The target is the GIY-YIG domain of UvrABC system protein C from Methanothermobacter thermautotrophicus.

Target sequence: DATGVYIFRDRDDRVLYVGKSISIRKRVSSYFREQENPRLRIMMRHLESIEYILTQNEKEALILESNLIKRYRPPYNV

Starting binder, a nanobody numbered sequentially along its chain: EVQLVESGGGLVQPGGSLRLSCAASGFFLDFYTMHWVRQAPGKGLEWIGRIDLLGITEYAPSLKSLVTISRDNSKNTLYLQMNSLRAEDTATYYCVRNPGRRPNNNRSHWGQGTTVTVSS

This is the structural model for those sequences.
């Protein structure tokens, strides 16, 4: 388990969602359980790959997440 | 430093079964859609099937009853089970991480392949 940022991409390499976690494996695994949120269910159907970027701590992950959201404007981030 | 190493190939009798392995390093295997493809001598590439992040599989229609793709996330290893092998299954078998749609995209990663020979 590691702290960092994860990036969901579709088959066209578009960034669908950016998130952070102190445990990337556990957080990412939770998305594969049944989603009651219809928007997330649609996102998961488009999912082709998950990239991650490790950081030294949660503060660095928060900053990186914020920067990546601003850069990519992912459709599934609020 | 992404690496895919196929193994388990060799000489097998017609009608036999064989399980190929693909050991992945440098990434989490279940974070990517993974594929198996093969190339018979002198032929083009033939797609066998895929397994997505949810573990849902899809196979080429002609191979659907003969092959099974699975993975073991604890070993970061992808598998191809092949049954009822025939001479036409003689090929080099490759595992492929998310081959992508863009020609110069670094997202597609291929192993070196493992050779299966089906001979009586």
């Amino acid at each position: 388990d590691a702290t960092g940022v994860y990036i969901f991409r579709d088959r066209d390499d578009r960034v669908l969602y950016v998130g952070k976690s102190i445990s990337i494996r556990k957080r990412v695994s939770s998305y594969f359980r049944e989603q009651e949120n219809p928007r997330l269910r649609i996102m998961m159907r488009h999912l082709e790959s998950i990239e991650y970027i490790l950081t030294q701590n949660e503060k660095e992950a928060l900053i990186l997440e914020s920067n990546l959201i601003k850069r990519y404007r992912p459709p599934y981030n609020v | 430093e992404v690496q895919l190493v196929e193994s388990g190939g060799g000489l097998v009798q017609p009608g036999g079964s064989l399980r190929l392995s693909c050991a992945a390093s440098g990434f989490f295997l279940d974070f990517y859609t993974m594929h198996w493809v093969r190339q018979a001598p002198g032929k083009g590439l033939e797609w066998i099937g895929r397994i997505d992040l949810l573990g849902i599989t899809e196979y080429a229609p002609s191979l659907k009853s003969l092959v099974t793709i699975s993975r073991d996330n604890s070993k970061n290893t992808l598998y191809l089970q092949m049954n009822s092998l025939r001479a036409e299954d003689t090929a080099t078998y490759y595992c492929v991480r998310n081959p992508g749609r863009r020609p110069n995209n670094n997202r597609s990663h291929w192993g070196q392949g493992t050779t299966v020979t089906v001979s009586s």

All structures and binding effects described here come from computation rather than measurement.

Trial 1 makes the substitution Tyr32→His in the binder's CDR1 loop, and the prediction is that it helps binding. The starting design cannot be placed reliably on the target, so there are no tyrosine contacts to compare. His32 rests against target Ser49, and the smaller ring may be easier to accommodate beside that strand. This variant becomes the running best.

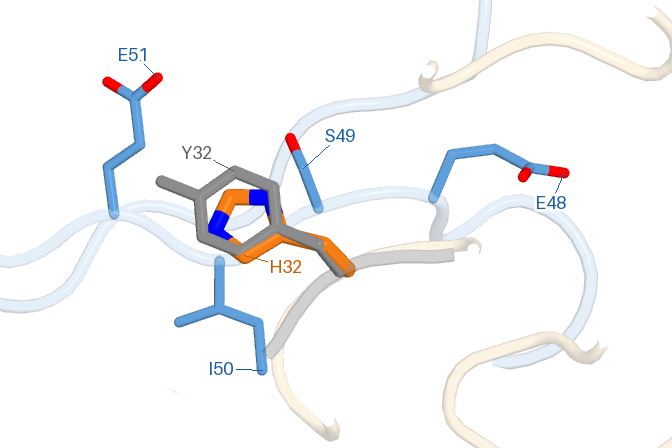
Binder Tyr32→His, with the old side chain in gray, the new one in orange, and target Glu48, Ser49, Ile50 and Glu51 in blue. The close-ups each come from a single predicted structure, whose polar contacts are dashed; the text goes by what most predictions agree on, which may be fewer bonds.

Trial 2 combines Phe31→Trp in CDR1 with Leu54→Ile in CDR2, which makes for a better predicted binder. Phe31 lies against target Arg25, Val28, Ile50 and Tyr52, with a backbone-to-backbone hydrogen bond to Ile50. Trp31 keeps all of this, and its larger ring also reaches target Ile24. Leu54 touches target Phe32 and Met44, whereas Ile54 retains only Phe32. This trial alone cannot divide the credit, and both substitutions are carried forward.

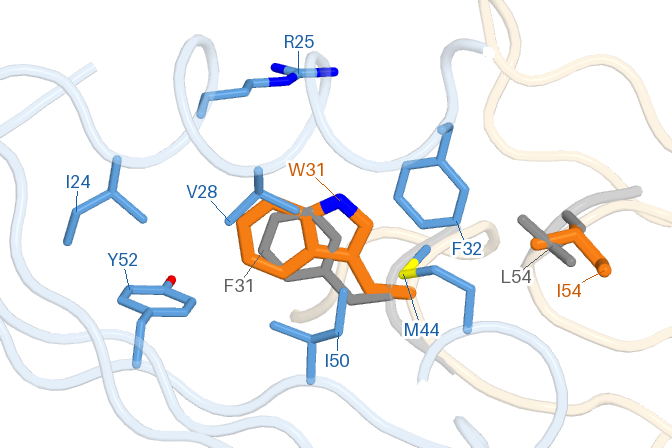
Binder Phe31→Trp and Leu54→Ile, with target Ile24, Arg25, Val28, Phe32, Met44, Ile50 and Tyr52.

In trial 3, if Trp31→Phe is made on its own, the binder is expected to bind the target worse. The backbone hydrogen bond and most of the packing survive, but the contact with target Ile24 goes. Because binder Ile54 stays, this comparison isolates position 31: the indole probably fills the space between the target's helix and strand more completely than a phenyl ring. Trp31 is kept.

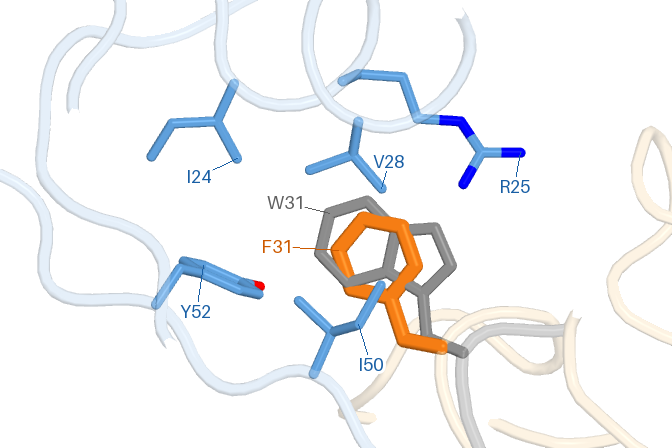
Binder Trp31→Phe among target Ile24, Arg25, Val28, Ile50 and Tyr52.

Trial 4 tests Phe28→Pro in CDR1, and the variant loses to the running best on predicted affinity. Phe28 leans on target Arg25 and Tyr52, while proline only grazes Arg25. Farther away, binder Arg107 loses its hydrogen bond to the backbone of target Arg11. Proline both removes a broad aromatic face and restricts the loop's backbone, and either could contribute. Phe28 stays.

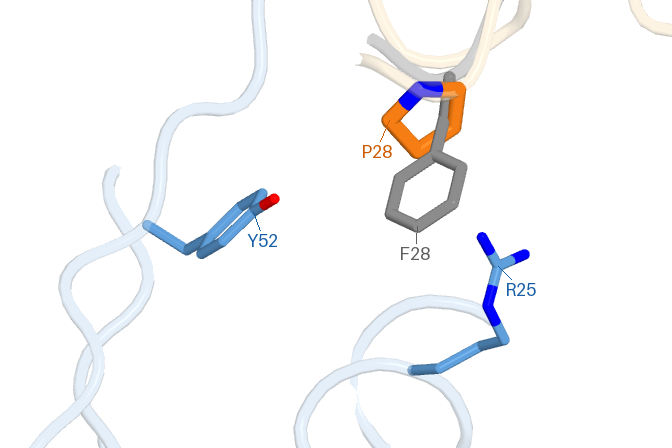
Binder Phe28→Pro beside target Arg25 and Tyr52.

In trial 5, Arg107→Lys in CDR3 appears to leave the modelled binder worse at binding the target. Arginine donates a hydrogen bond to the backbone of target Arg11; lysine instead lies against target Asp13 and forms a salt bridge with it. The positive charge is conserved, which suggests that the reach and hydrogen-bonding geometry of arginine's guanidinium group matter. The running best is unchanged.

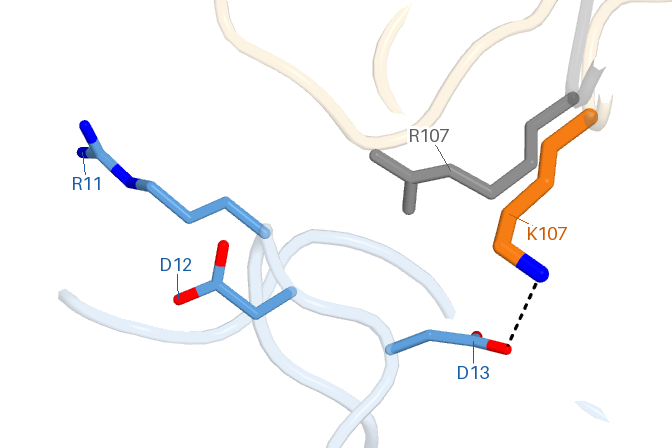
Binder Arg107→Lys near target Arg11, Asp12 and Asp13.

Trial 6 makes His32→Val, which is predicted to hurt binding severely. Both side chains touch target Ser49, so that contact does not explain the difference. Elsewhere, binder Leu53 comes away from Ser49, and binder Arg50 is no longer close to the like-charged target Arg11. A valine, branched near the backbone, may shift how the neighbouring CDR2 loop sits. His32 is retained.

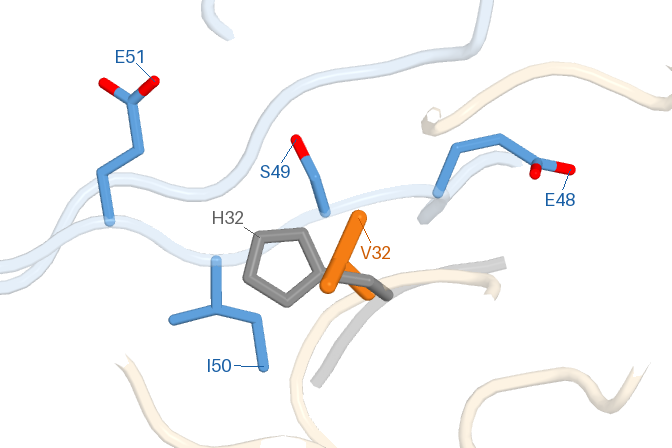
Binder His32→Val alongside target Glu48, Ser49, Ile50 and Glu51.

In trial 7, Arg107→Tyr makes for a worse binder by prediction. Tyrosine settles against target Asp13, and the hydrogen bond to the backbone of target Arg11 disappears. Lysine and tyrosine are chemically very different, yet both trade that bond for contact with Asp13 and both fall behind, so the bond is plausibly the more valuable interaction. Arg107 remains.

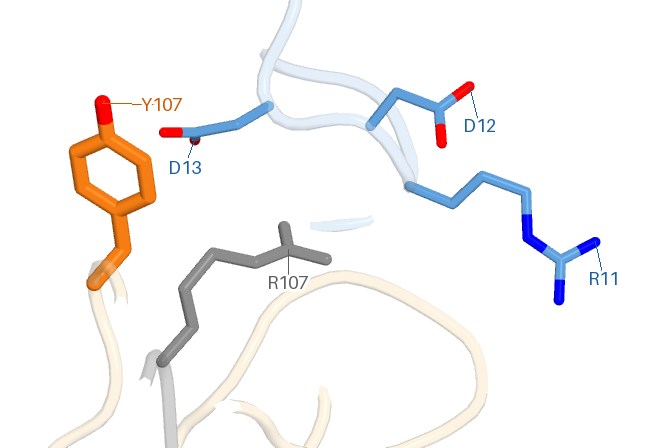
Binder Arg107→Tyr near target Arg11, Asp12 and Asp13.

In trial 8, if Trp31→Phe is made together with Pro99→Ser in CDR3, the binder is expected to bind far worse. Phe31 again falls short of target Ile24. Pro99 brushes target Asp10, Arg11, Asp13 and Glu48, whereas serine makes no lasting contact, and binder Arg107 loses its bond to the Arg11 backbone. The drop exceeds that for Trp31→Phe alone, suggesting that proline's rigidity helps to position CDR3. Neither substitution is kept.

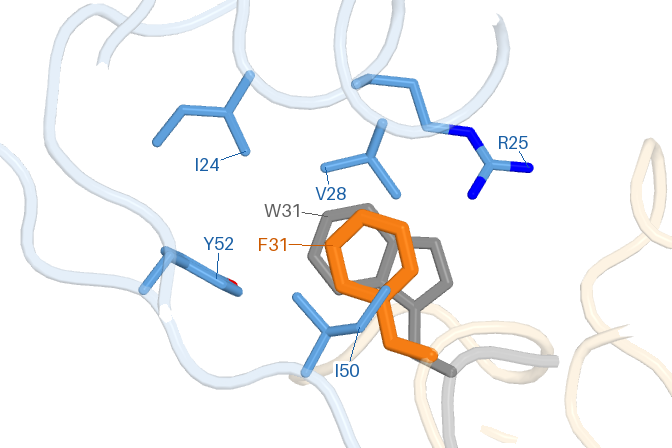
Binder Trp31→Phe with target Ile24, Arg25, Val28, Ile50 and Tyr52.

Trial 9 pairs Ile54→Val with Ile56→Pro, both in CDR2, and the variant loses to the running best on computed affinity. Val54 keeps the contact with target Phe32 and adds Met44, while Pro56 gives up isoleucine's light touch on target Arg45. Binder Asp52 also comes close to target Glu48, bringing negative charges together. That repulsion or a proline-altered loop could be responsible, but the substitutions are not tested separately. Both are dropped.

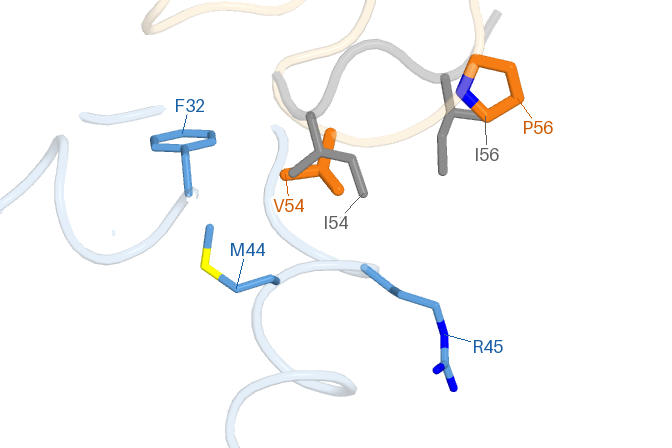
Binder Ile54→Val and Ile56→Pro with target Phe32, Met44 and Arg45.

In trial 10, Asp30→Asn in CDR1 appears to leave the modelled binder better at binding the target. Either residue only skims target Phe32, but binder Ile54 now gains contact with target Met44. Asparagine has nearly the shape of aspartate without the charge, which may be easier to tolerate beside a hydrophobic patch. Asn30 joins the running best.

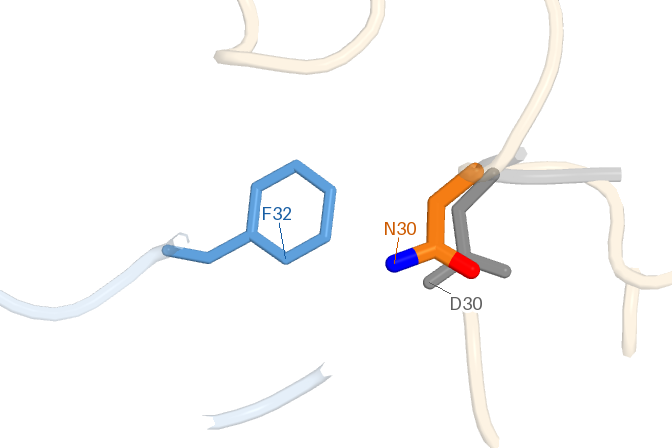
Binder Asp30→Asn beside target Phe32.

Trial 11 makes His32→Tyr, restoring the starting residue, and is predicted to hurt binding greatly. In the current running best, His32 sits lightly against target Glu48, Ser49 and Ile50. Tyrosine presses on Ser49, but binder Gly100 loses its backbone hydrogen bond to target Glu48, and binder Arg101 its packing against target Arg11. As with valine, the losses appear at other residues, so histidine may suit this position by letting the surrounding loops seat properly. His32 stays.

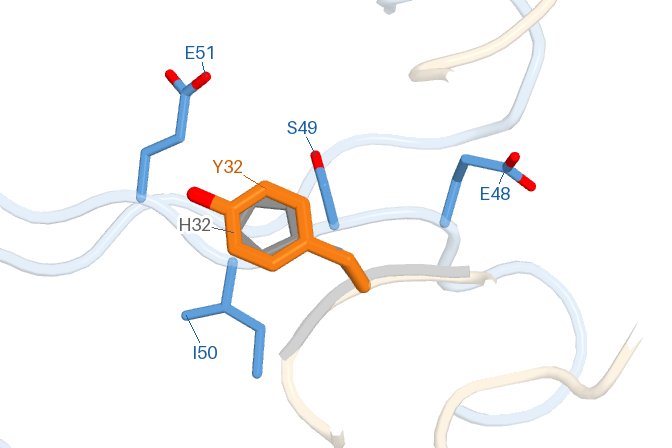
Binder His32→Tyr alongside target Glu48, Ser49, Ile50 and Glu51.

In trial 12, Arg50→Thr in CDR2 makes for a worse predicted binder. Arg50 forms a salt bridge with target Glu48 while lying near the positive target Arg11; the short threonine engages neither. Binder Leu53 also loses target Ser49, and binder Ile54 loses target Met44 and Arg45. In CDR1, Phe28, Trp31 and His32 gain packing against target Tyr52, Ile24 and Ser49 respectively, without making up the difference. The salt bridge and CDR2 packing seem worth the nearby like charge, and Arg50 is kept.

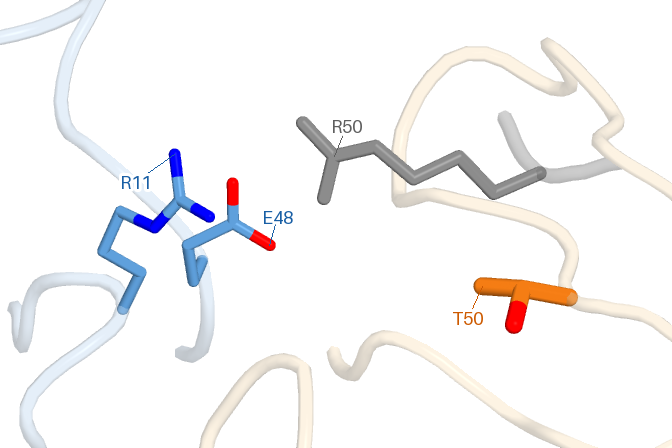
Binder Arg50→Thr with target Arg11 and Glu48.

In trial 13, if Trp31→Gly and the CDR3 substitution Gly100→His are made, the binder is expected to bind far worse. In the running best, Trp31 nestles against target Arg25, Val28, Ile50 and Tyr52, and the Gly100 backbone hydrogen-bonds to target Glu48. The variant has no dependable placement, so its contacts cannot be read. Stripping away the indole and crowding a glycine position are both plausible causes. Neither change is carried forward.

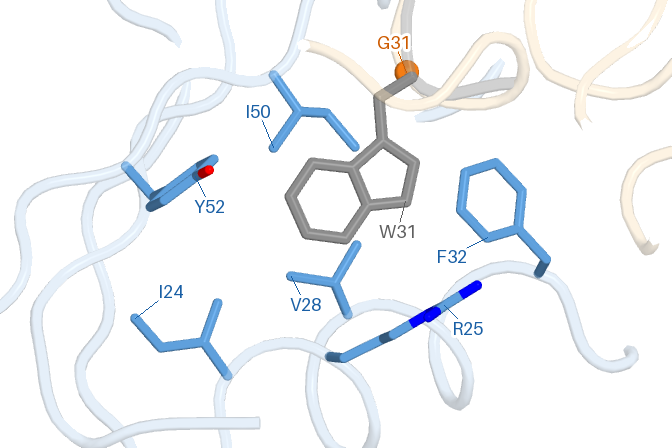
Binder Trp31→Gly, with the variant laid onto the earlier design's pose, among target Ile24, Arg25, Val28, Phe32, Ile50 and Tyr52.

Trial 14 combines Trp31→Leu with Arg101→Glu in CDR3, and the variant loses heavily to the running best on predicted affinity. Beforehand, Trp31 spans the target's helix and strand, and Arg101 lies against target Arg11 despite their shared charge. Afterwards, the binder's position is too uncertain to assign contacts. Glutamate might look like a natural partner for Arg11, but it arrives with a smaller, non-aromatic residue at position 31, so its own effect is unknown. The running best stands.

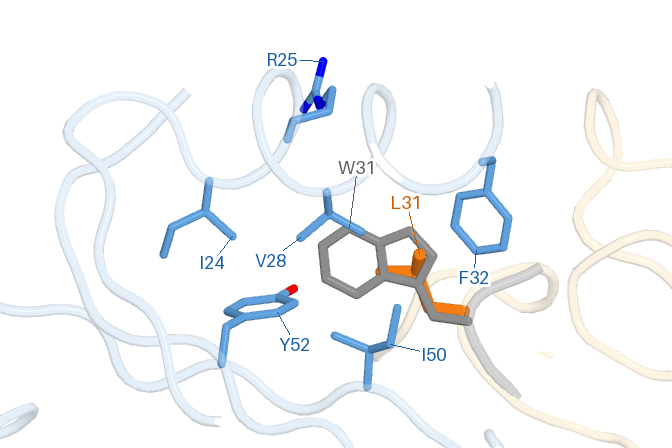
Binder Trp31→Leu among target Ile24, Arg25, Val28, Phe32, Ile50 and Tyr52.

Trial 15 makes Phe28→Glu, and the computed effect is a large loss of binding. The ring's packing against target Arg25 gives way to a salt bridge with the same residue, and binder Trp31 gains contact with target Ile24. These contacts look favorable, but a salt bridge may not repay the cost of taking water away from its charges. Together with the proline result, this suggests that position 28 is better served by a broad nonpolar face. Phe28 remains.

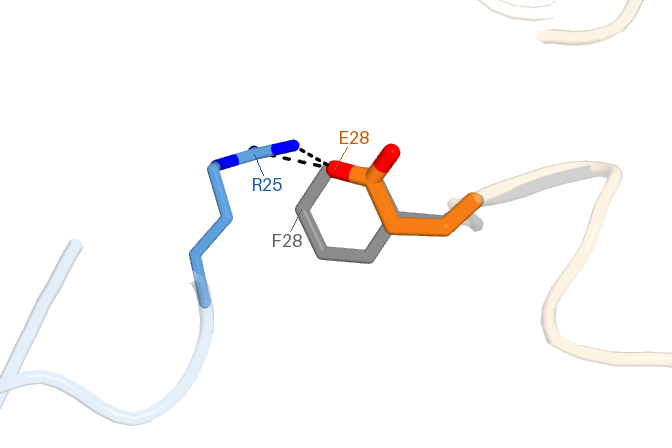
Binder Phe28→Glu beside target Arg25.

In trial 16, Asn98→Gly in CDR3 appears to leave the modelled binder better at binding the target. Neither residue is in sustained contact with the target, but the adjacent binder Pro99 now rests against target Arg11. The effect is probably indirect, with glycine's backbone freedom letting the loop settle closer. Gly98 is carried forward.

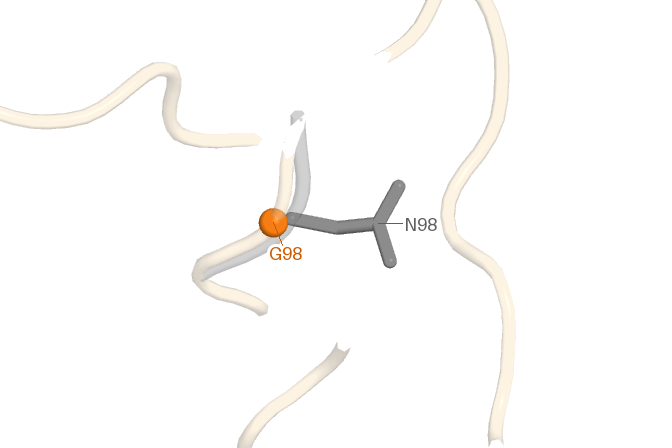
Binder Asn98→Gly, with no target residue near enough to be drawn.

The overall best design carries Asp30→Asn, Phe31→Trp, Tyr32→His, Leu54→Ile and Asn98→Gly. It is predicted to bind far better than the start, and its interface is modelled with confidence.

Its sequence: EVQLVESGGGLVQPGGSLRLSCAASGFFLNWHTMHWVRQAPGKGLEWIGRIDLIGITEYAPSLKSLVTISRDNSKNTLYLQMNSLRAEDTATYYCVRGPGRRPNNNRSHWGQGTTVTVSS

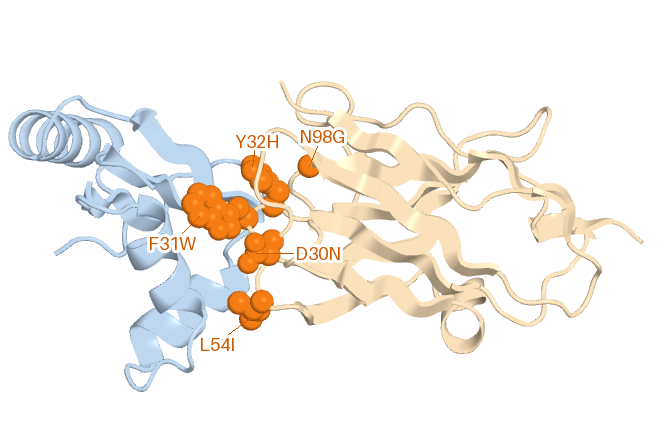
The whole final complex, with the target in pale blue, the binder in pale orange, and the side chains that differ from the start as orange spheres.

The predictions favor a binder that hydrogen-bonds to the target's strand and covers the neighbouring helices with nonpolar side chains. In CDR1, position 31 does best as tryptophan, which fits against target Arg25, Val28, Ile50 and Tyr52 and pairs its backbone with Ile50. Binder Phe28 supplies an aromatic face for target Arg25. In CDR2, Leu53 covers target Phe32 and the stretch from Leu47 to Ile50, while Ile54 meets target Phe32, Met44 and Arg45, although neither position is varied on its own.

The polar interactions centre on target Glu48, which forms hydrogen bonds with binder Thr33 and the Gly100 backbone, and a salt bridge with binder Arg50. At the nearby target loop, arginine is preferred at binder position 107, where it reaches both the backbone of target Arg11 and the charge of Asp13. Residues with little direct contact matter too: the predictions favor neutral asparagine at binder position 30, histidine at 32, and glycine at 98 beside Pro99.

The changes to avoid in the binder, by these predictions, are a smaller side chain at 31, proline or glutamate at 28, valine or tyrosine at 32, threonine at 50, and lysine or tyrosine at 107. A new salt bridge is not by itself a reason to expect tighter binding here when it replaces aromatic packing or a hydrogen bond to the target's backbone.